The binder, a nanobody, covers a patch of 3-isopropylmalate dehydratase where a helix, a short stretch bearing prolines and a loop of aromatic and acidic residues lie side by side. All structures and outcomes here are computed predictions, untested by experiment.

Target sequence: MPVREIRGRAIPLPGNDIDTDRIIPGRFLRCVTFEGLEKHVFEDDRQQYEDHPFNQERYRGASILVVERNFGCGSSREHAPQALFRWGIRAIVGISFGEIFFSNCTAIGIPCLTLDESDAYWLLETVSHHPDEELSIDLETVTIRMGERTLRATMPEGARQQFLQGTWDSTQTLLEAGEAIDRLARRLPYIAGF

Starting nanobody: EVQLVESGGGVVQPGGSLRLSCAASGFTFAYNAGSWVRQAPGKGPEWVSSIGIVAGKTMYADSVKGRFTISRDNSKNTLYLQMNSLRPEDTALYYCAKDQGRDGTFLRSSQGTLVTVSS

Structure prediction before any mutation:
Amino acid sequence: MPVREIRGRAIPLPGNDIDTDRIIPGRFLRCVTFEGLEKHVFEDDRQQYEDHPFNQERYRGASILVVERNFGCGSSREHAPQALFRWGIRAIVGISFGEIFFSNCTAIGIPCLTLDESDAYWLLETVSHHPDEELSIDLETVTIRMGERTLRATMPEGARQQFLQGTWDSTQTLLEAGEAIDRLARRLPYIAGF
Amino acid sequence: EVQLVESGGGVVQPGGSLRLSCAASGFTFAYNAGSWVRQAPGKGPEWVSSIGIVAGKTMYADSVKGRFTISRDNSKNTLYLQMNSLRPEDTALYYCAKDQGRDGTFLRSSQGTLVTVSS
């Protein structure tokens, strides 16, 4: 499925080096499926800090996560991006990302965009004061718009093309091909008779 | 419950310095902007300074810019206001405040800490 534009409210999460164990505690990695994983996103931080952004009502329904440096660092499995996706996150904007985390986000359709430091700080503060304001992320121009302000971001060209062309989702592509083959097979008498 | 407890006020001569502290409980300055507000006798509240959720993002009223410095220590969940080159017009009851997510709205303690600048 192509991803060209993401629109939504944002949730700010300040702090550098938020590793994958903070995003989803390691004790939840034993799950056979990802169902219910969103209940545990940032679980330890949220229990420690009642006012963690993911606990604040004013950010409920936000789909764009704004972070600082090295988000998703540490050892990584797709559980951390999956937990974020199931919580409602559809894009992440920050200063930098852990390399494996970035790749895992791409693989499940979450674009990660990089802002320089001053723009990232401006965005973090602005979202915290205006949580109801919508952001618009355009992957064709690699820009983020909030009100009249437009920020220029970056992302690796390979990942950008995967989103624009829909090639990030290899599982959905196989399912769509399988359904077309099945439809054709039902119309061919000798195949249906086998 | 949210609580804010100010301290560090006192009487100083013009040109002196004071450091105000604000200990918070029930929320954290790591995820919430913090502010200092003051109220001089017979006047309405005046915003003094704010620090954002990004530690280096600070703002100051023109009347205190260059003389006051806001900071915080997230490990102690404490907001600070370093006040230098104090003037008689800085005399006021100083409150720390938590931004309530709307422009111009604050949650502050009822106490505050009194700063008196007189010769």

Numbering is sequential along each chain, with no antibody scheme. Each mutant carries swaps in the binder and is compared with the reference, the best design so far.

## Thr28Val and Ile53Thr

Q: Thr28 touches target Tyr49 and Asp51, while Ile53 lies against target Pro12, Pro14 and Ser128. What do Thr28Val and Ile53Thr do?

A: The mutant ranks far worse and cannot be placed reliably. A polar threonine may suit the prolines poorly, though either swap could be responsible.

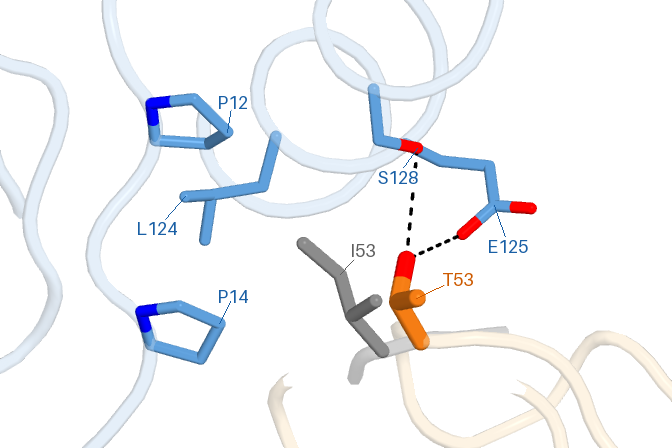
Ile53Thr, old side chain gray and new orange, with target Pro12, Pro14 and Ser128 in blue. The close-ups each come from a single predicted structure, whose polar contacts are dashed; the text counts only contacts that most of the models share.

## Val54Tyr and Asp103Tyr

Q: Val54 rests on the target helix at Tyr121, Leu124 and Glu125, and Asp103 has no lasting contact. How do Val54Tyr and Asp103Tyr fare?

A: They rank far worse, leaving the pose uncertain. Tyrosine may be too bulky for valine's place.

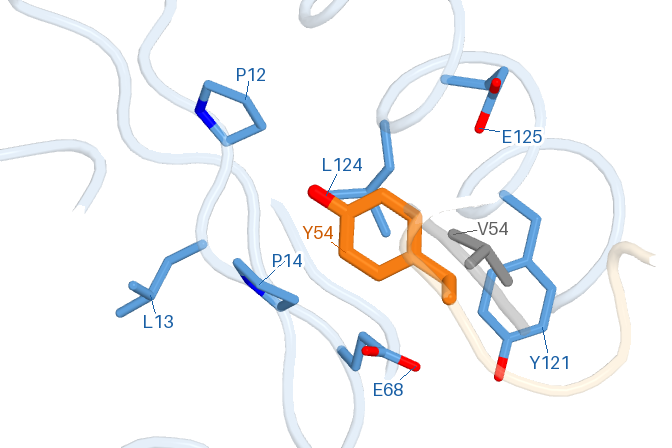
Val54Tyr with target Tyr121, Leu124 and Glu125.

## Gly52Lys and Ile53Phe

Q: Gly52 grazes target Glu125, and Ile53 covers the target's prolines. What follows from Gly52Lys with Ile53Phe?

A: This pair ranks worse, with no dependable pose. Both swaps add bulk, so crowding is plausible.

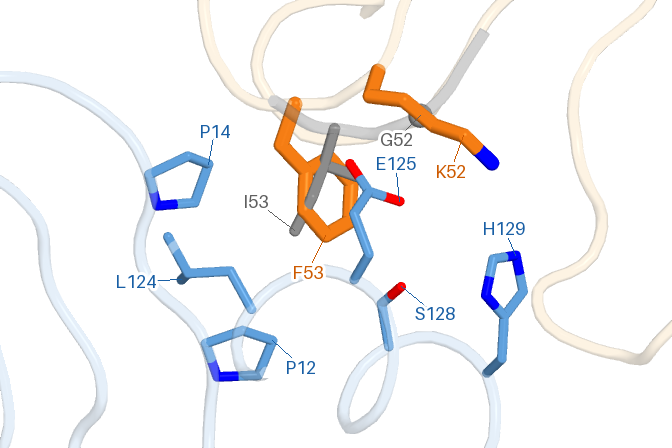
Gly52Lys and Ile53Phe with target Pro12, Pro14 and Glu125.

## Ala33Leu and Ile53Phe

Q: Ala33 brushes target His129. What if Ala33Leu accompanies Ile53Phe at the prolines?

A: The design ranks far worse. Its placement is unclear, so a shortage of room remains only a guess.

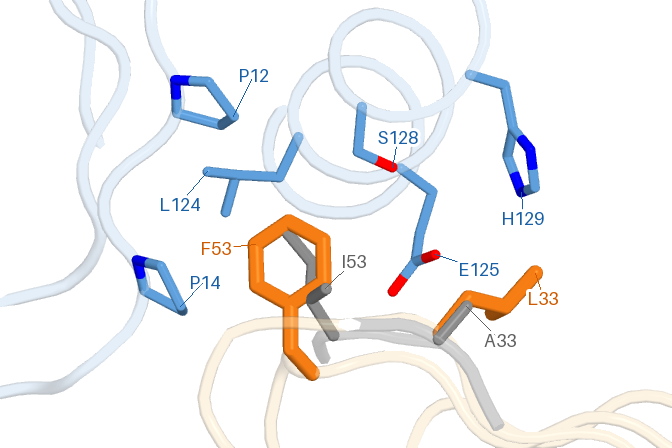
Ala33Leu and Ile53Phe with target Pro12, Pro14 and His129.

## Lys57Val

Q: Lys57 leans on target Glu125. What does Lys57Val do?

A: It ranks far better and becomes the reference. Val57 keeps the Glu125 contact and adds target Tyr121, suggesting that a compact nonpolar side chain fits well against that ring.

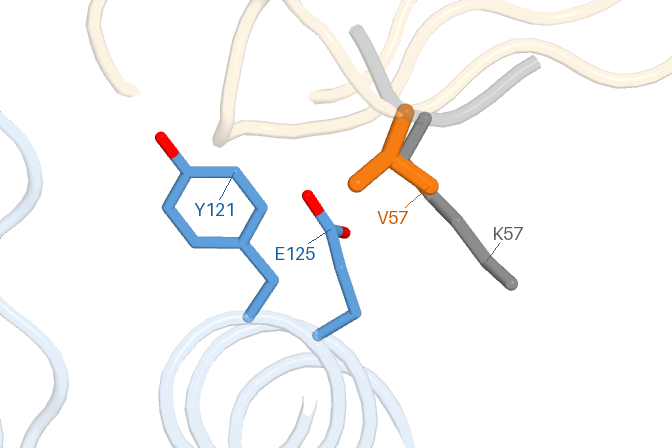
Lys57Val with target Tyr121 and Glu125.

## Tyr31Leu

Q: Tyr31 nestles among target Pro14, Tyr49, His52 and Pro53. How does Tyr31Leu compare?

A: It ranks far worse. Leucine loses Pro14 while keeping the other partners, and binder Thr28 gains a hydrogen bond to target Asp51. Spanning this site probably takes a ring.

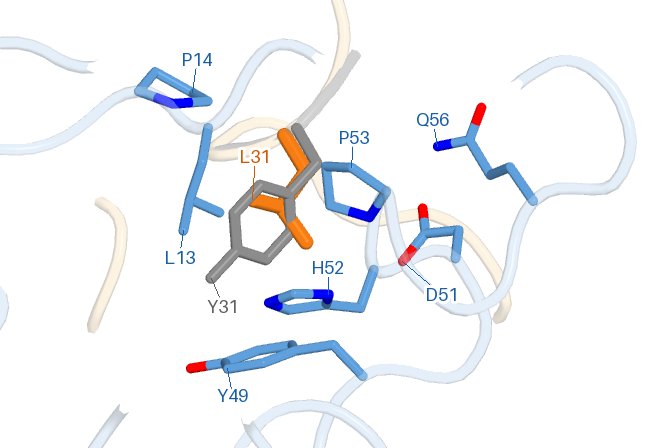
Tyr31Leu with target Pro14, Tyr49, His52 and Pro53.

## Tyr31Phe and Gly101Tyr

Q: Tyr31 fills that site, while Gly101 skims target Ser128 and His129. What about Tyr31Phe with Gly101Tyr?

A: The ranking is about level, and the reference stays. Phe31 retains tyrosine's partners, so the hydroxyl seems dispensable. Tyr101 lies against target Arg58, Ser128 and His129 without evident benefit.

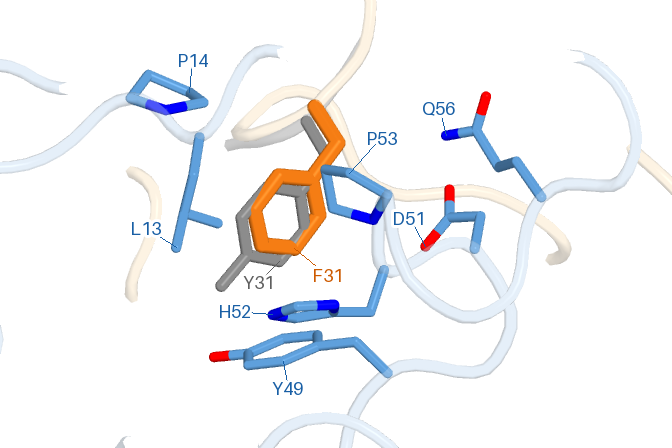
Tyr31Phe with target Pro14, Tyr49, His52 and Pro53.

## Asn32Glu and Ile53Val

Q: Asn32 hydrogen-bonds to target Asp51, and Ile53 sits on target Pro12 and Pro14. Where do Asn32Glu and Ile53Val lead?

A: Together they rank worse. Glu32 puts a negative charge beside Asp51, and the shorter Val53 loses the prolines. Either could explain the drop.

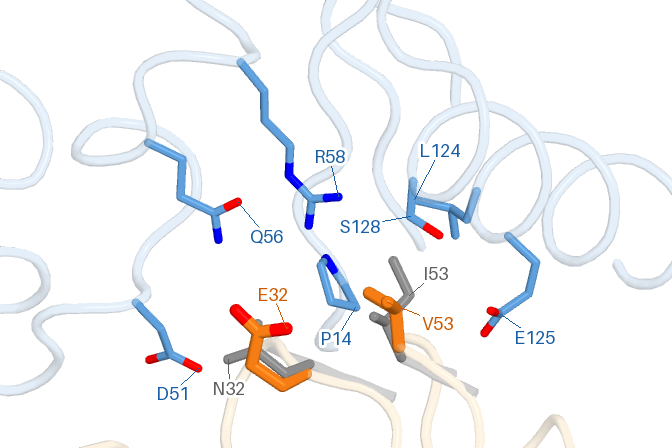
Asn32Glu and Ile53Val with target Pro14, Asp51 and Ser128.

## Phe27Asn and Asn32Arg

Q: Phe27 just reaches target Asp51, the partner of binder Asn32. What comes of Phe27Asn and Asn32Arg?

A: The mutant ranks about the same and is not kept. Asn27 remains peripheral, while Arg32 and binder Lys98 form salt bridges with Asp51. Repulsion between Arg32 and target Arg58 may offset that gain.

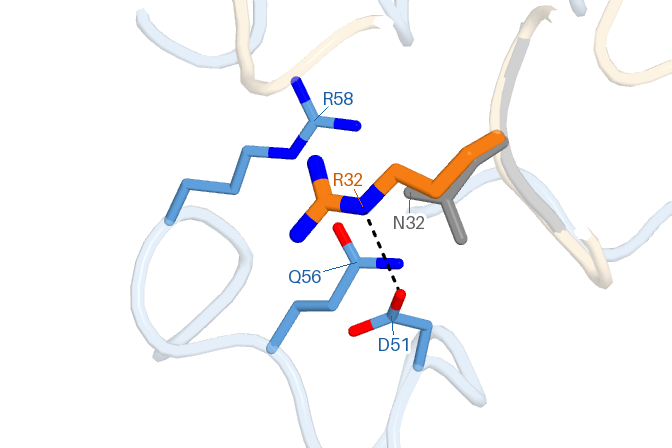
Asn32Arg with target Asp51, Gln56 and Arg58.

## Tyr31Ser and Ile53Val

Q: Tyr31 and Ile53 both touch target Pro14. What happens with Tyr31Ser and Ile53Val?

A: The result ranks far worse and lacks a trustworthy pose. Shrinking both side chains probably removes too much nonpolar surface.

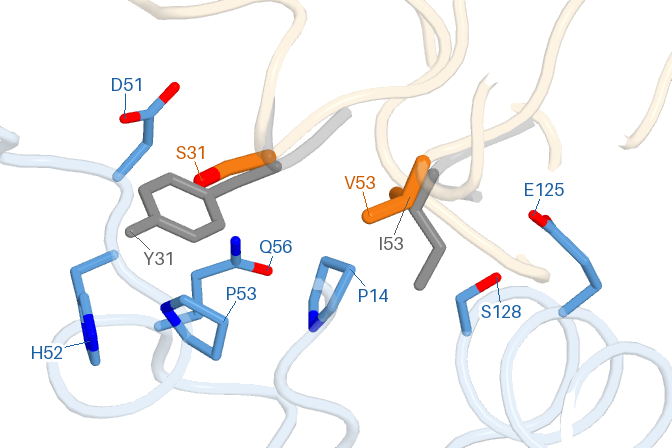
Tyr31Ser and Ile53Val, laid onto the reference's pose, with target Pro14, His52 and Pro53.

## Ile53Asn and Gly101Gln

Q: Ile53 covers the target's prolines, and Gly101 lightly meets target Ser128 and His129. How do Ile53Asn and Gly101Gln rank?

A: Far worse, and no clear pose emerges. A polar amide against proline rings is a likely cause, though Gln101 may contribute.

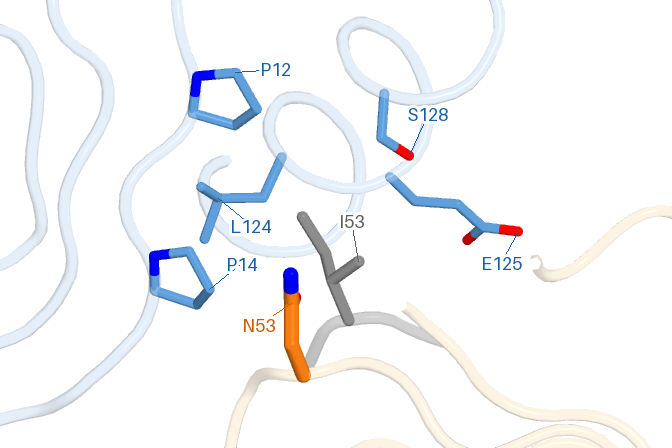
Ile53Asn with target Pro12, Pro14 and Ser128.

## Gly52Ala and Arg102Gln

Q: Gly52 grazes target Glu125, and Arg102 forms a salt bridge with target Asp132. What do Gly52Ala and Arg102Gln bring?

A: They rank far worse. Gln102 trades the bridge for contact with target His129. Ala52 presses on Glu125, which loses its backbone hydrogen bond with binder Val54 and its contact with binder Val57. The added methyl may disturb the loop's fit.

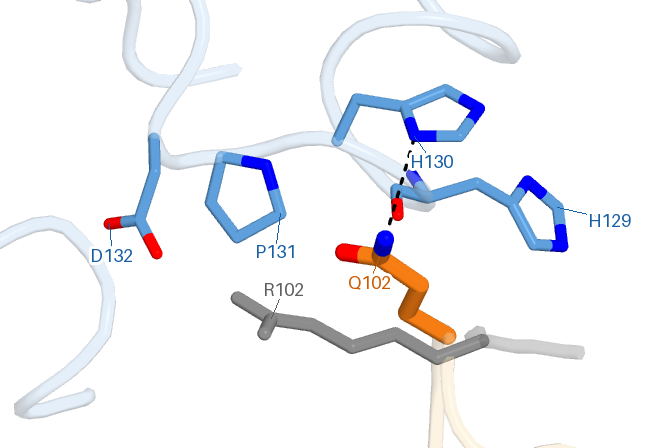
Arg102Gln with target His129 and Asp132.

## Val57Ser

Q: Val57 lies against target Tyr121 and Glu125. What is the effect of Val57Ser?

A: The mutant ranks worse. Serine hydrogen-bonds to Glu125 but loses Tyr121, which appears to be the more valuable contact.

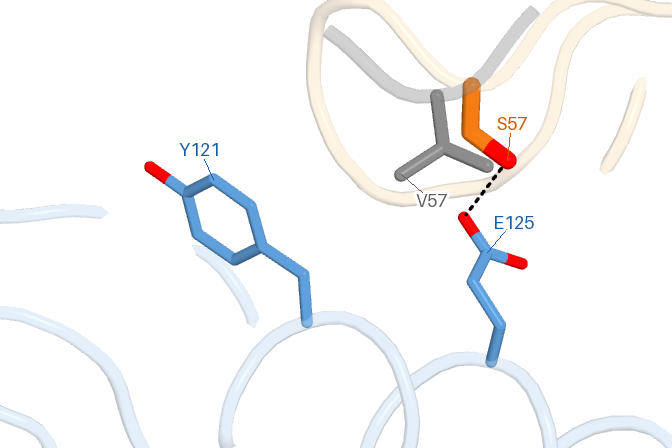
Val57Ser with target Tyr121 and Glu125.

## Val54Asn

Q: Val54's side chain meets target Tyr121 and Leu124. How does Val54Asn fare?

A: It ranks worse. Asn54 hydrogen-bonds to target Glu68 but gives up that packing, and binder Asn32 loses its bond to target Asp51. The new polar contact probably cannot replace the nonpolar fit.

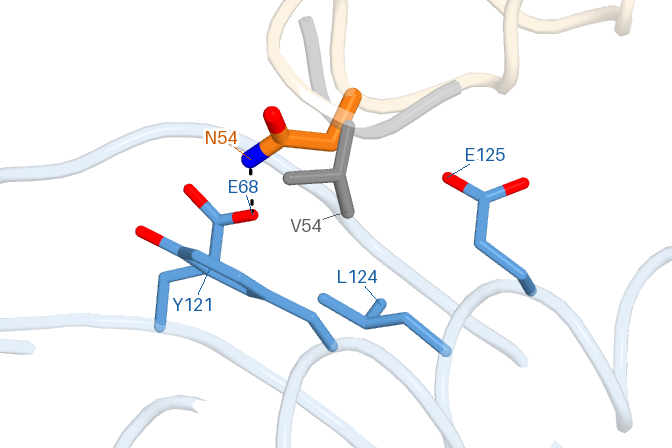
Val54Asn with target Glu68, Tyr121 and Leu124.

## Phe27Lys and Tyr31Leu

Q: Phe27 brushes target Asp51, and Tyr31 bridges target Pro14 and the Tyr49 loop. What results from Phe27Lys with Tyr31Leu?

A: The pair ranks worse. The binder shifts, with Lys27 meeting target Gln48 and Glu50 and Leu31 holding no stable contact. This fits the idea that the ring anchors the pose.

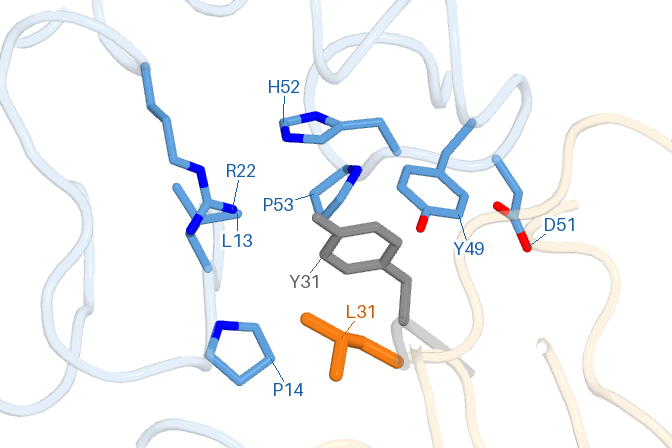
Tyr31Leu with target Pro14, Tyr49 and His52.

## Gly56Glu and Arg102Pro

Q: Gly56 has no lasting contact, while Arg102 pairs with target Asp132. What about Gly56Glu and Arg102Pro?

A: This mutant ranks better and becomes the reference. Glu56 rests on target Tyr121, despite the like charge of target Glu68 nearby. Pro102 loses the salt bridge and only skims target His129. Added packing or a stiffer loop might explain the gain, but neither swap is tested alone.

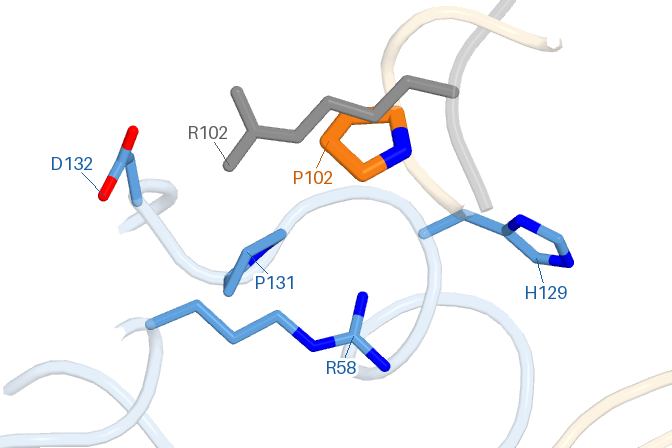
Arg102Pro with target His129 and Asp132.

## Ala30Met and Ala33Gly

Q: Ala30 grazes target Pro14, and Ala33 now has no stable contact. What do Ala30Met and Ala33Gly do?

A: They rank better, and both are kept. Met30 reaches target Tyr49, binder Tyr31 adds target Asp51, and Gly33 stays clear. The extra packing may outweigh binder Asp99's approach to the like-charged target Glu125, though each swap's share is unknown.

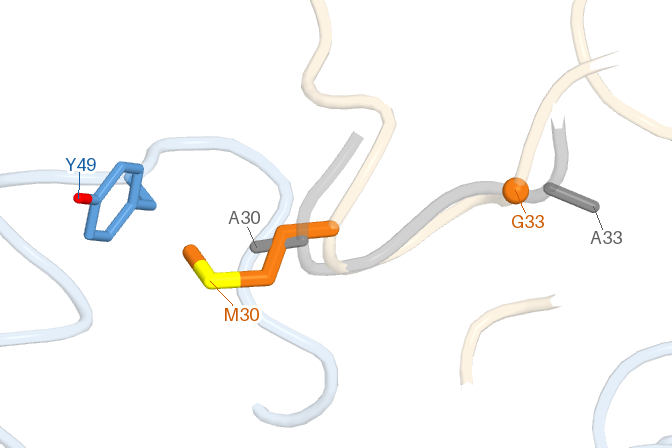
Ala30Met and Ala33Gly with target Tyr49.

## What the target wants

The best design carries Ala30Met, Ala33Gly, Gly56Glu, Lys57Val and Arg102Pro. It ranks far better than the start, and its interface is predicted with confidence.

Final sequence: EVQLVESGGGVVQPGGSLRLSCAASGFTFMYNGGSWVRQAPGKGPEWVSSIGIVAEVTMYADSVKGRFTISRDNSKNTLYLQMNSLRPEDTALYYCAKDQGPDGTFLRSSQGTLVTVSS

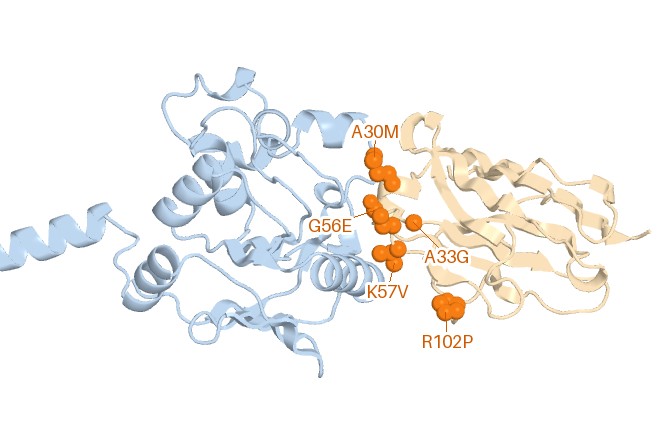
The final complex, target pale blue and binder pale orange, with changed side chains as orange spheres.

The predictions favor an aromatic ring at binder position 31, spanning target Pro14 and the Tyr49 loop, and compact nonpolar side chains at binder 54 and 57 against target Tyr121. They also favor keeping Ile53 on the target's prolines, although it is never swapped alone. At binder 32, a hydrogen-bond donor suits target Asp51. Binder Met30, Gly33, Glu56 and Pro102 are supported only in their pairs.

The predictions argue against polar replacements for binder Ile53, Val54 and Val57, and against losing the ring at 31. Paired swaps also caution against added bulk at binder 52 to 54 and an acid at 32. Overall, close nonpolar packing appears to count for more on this surface than extra hydrogen bonds or salt bridges.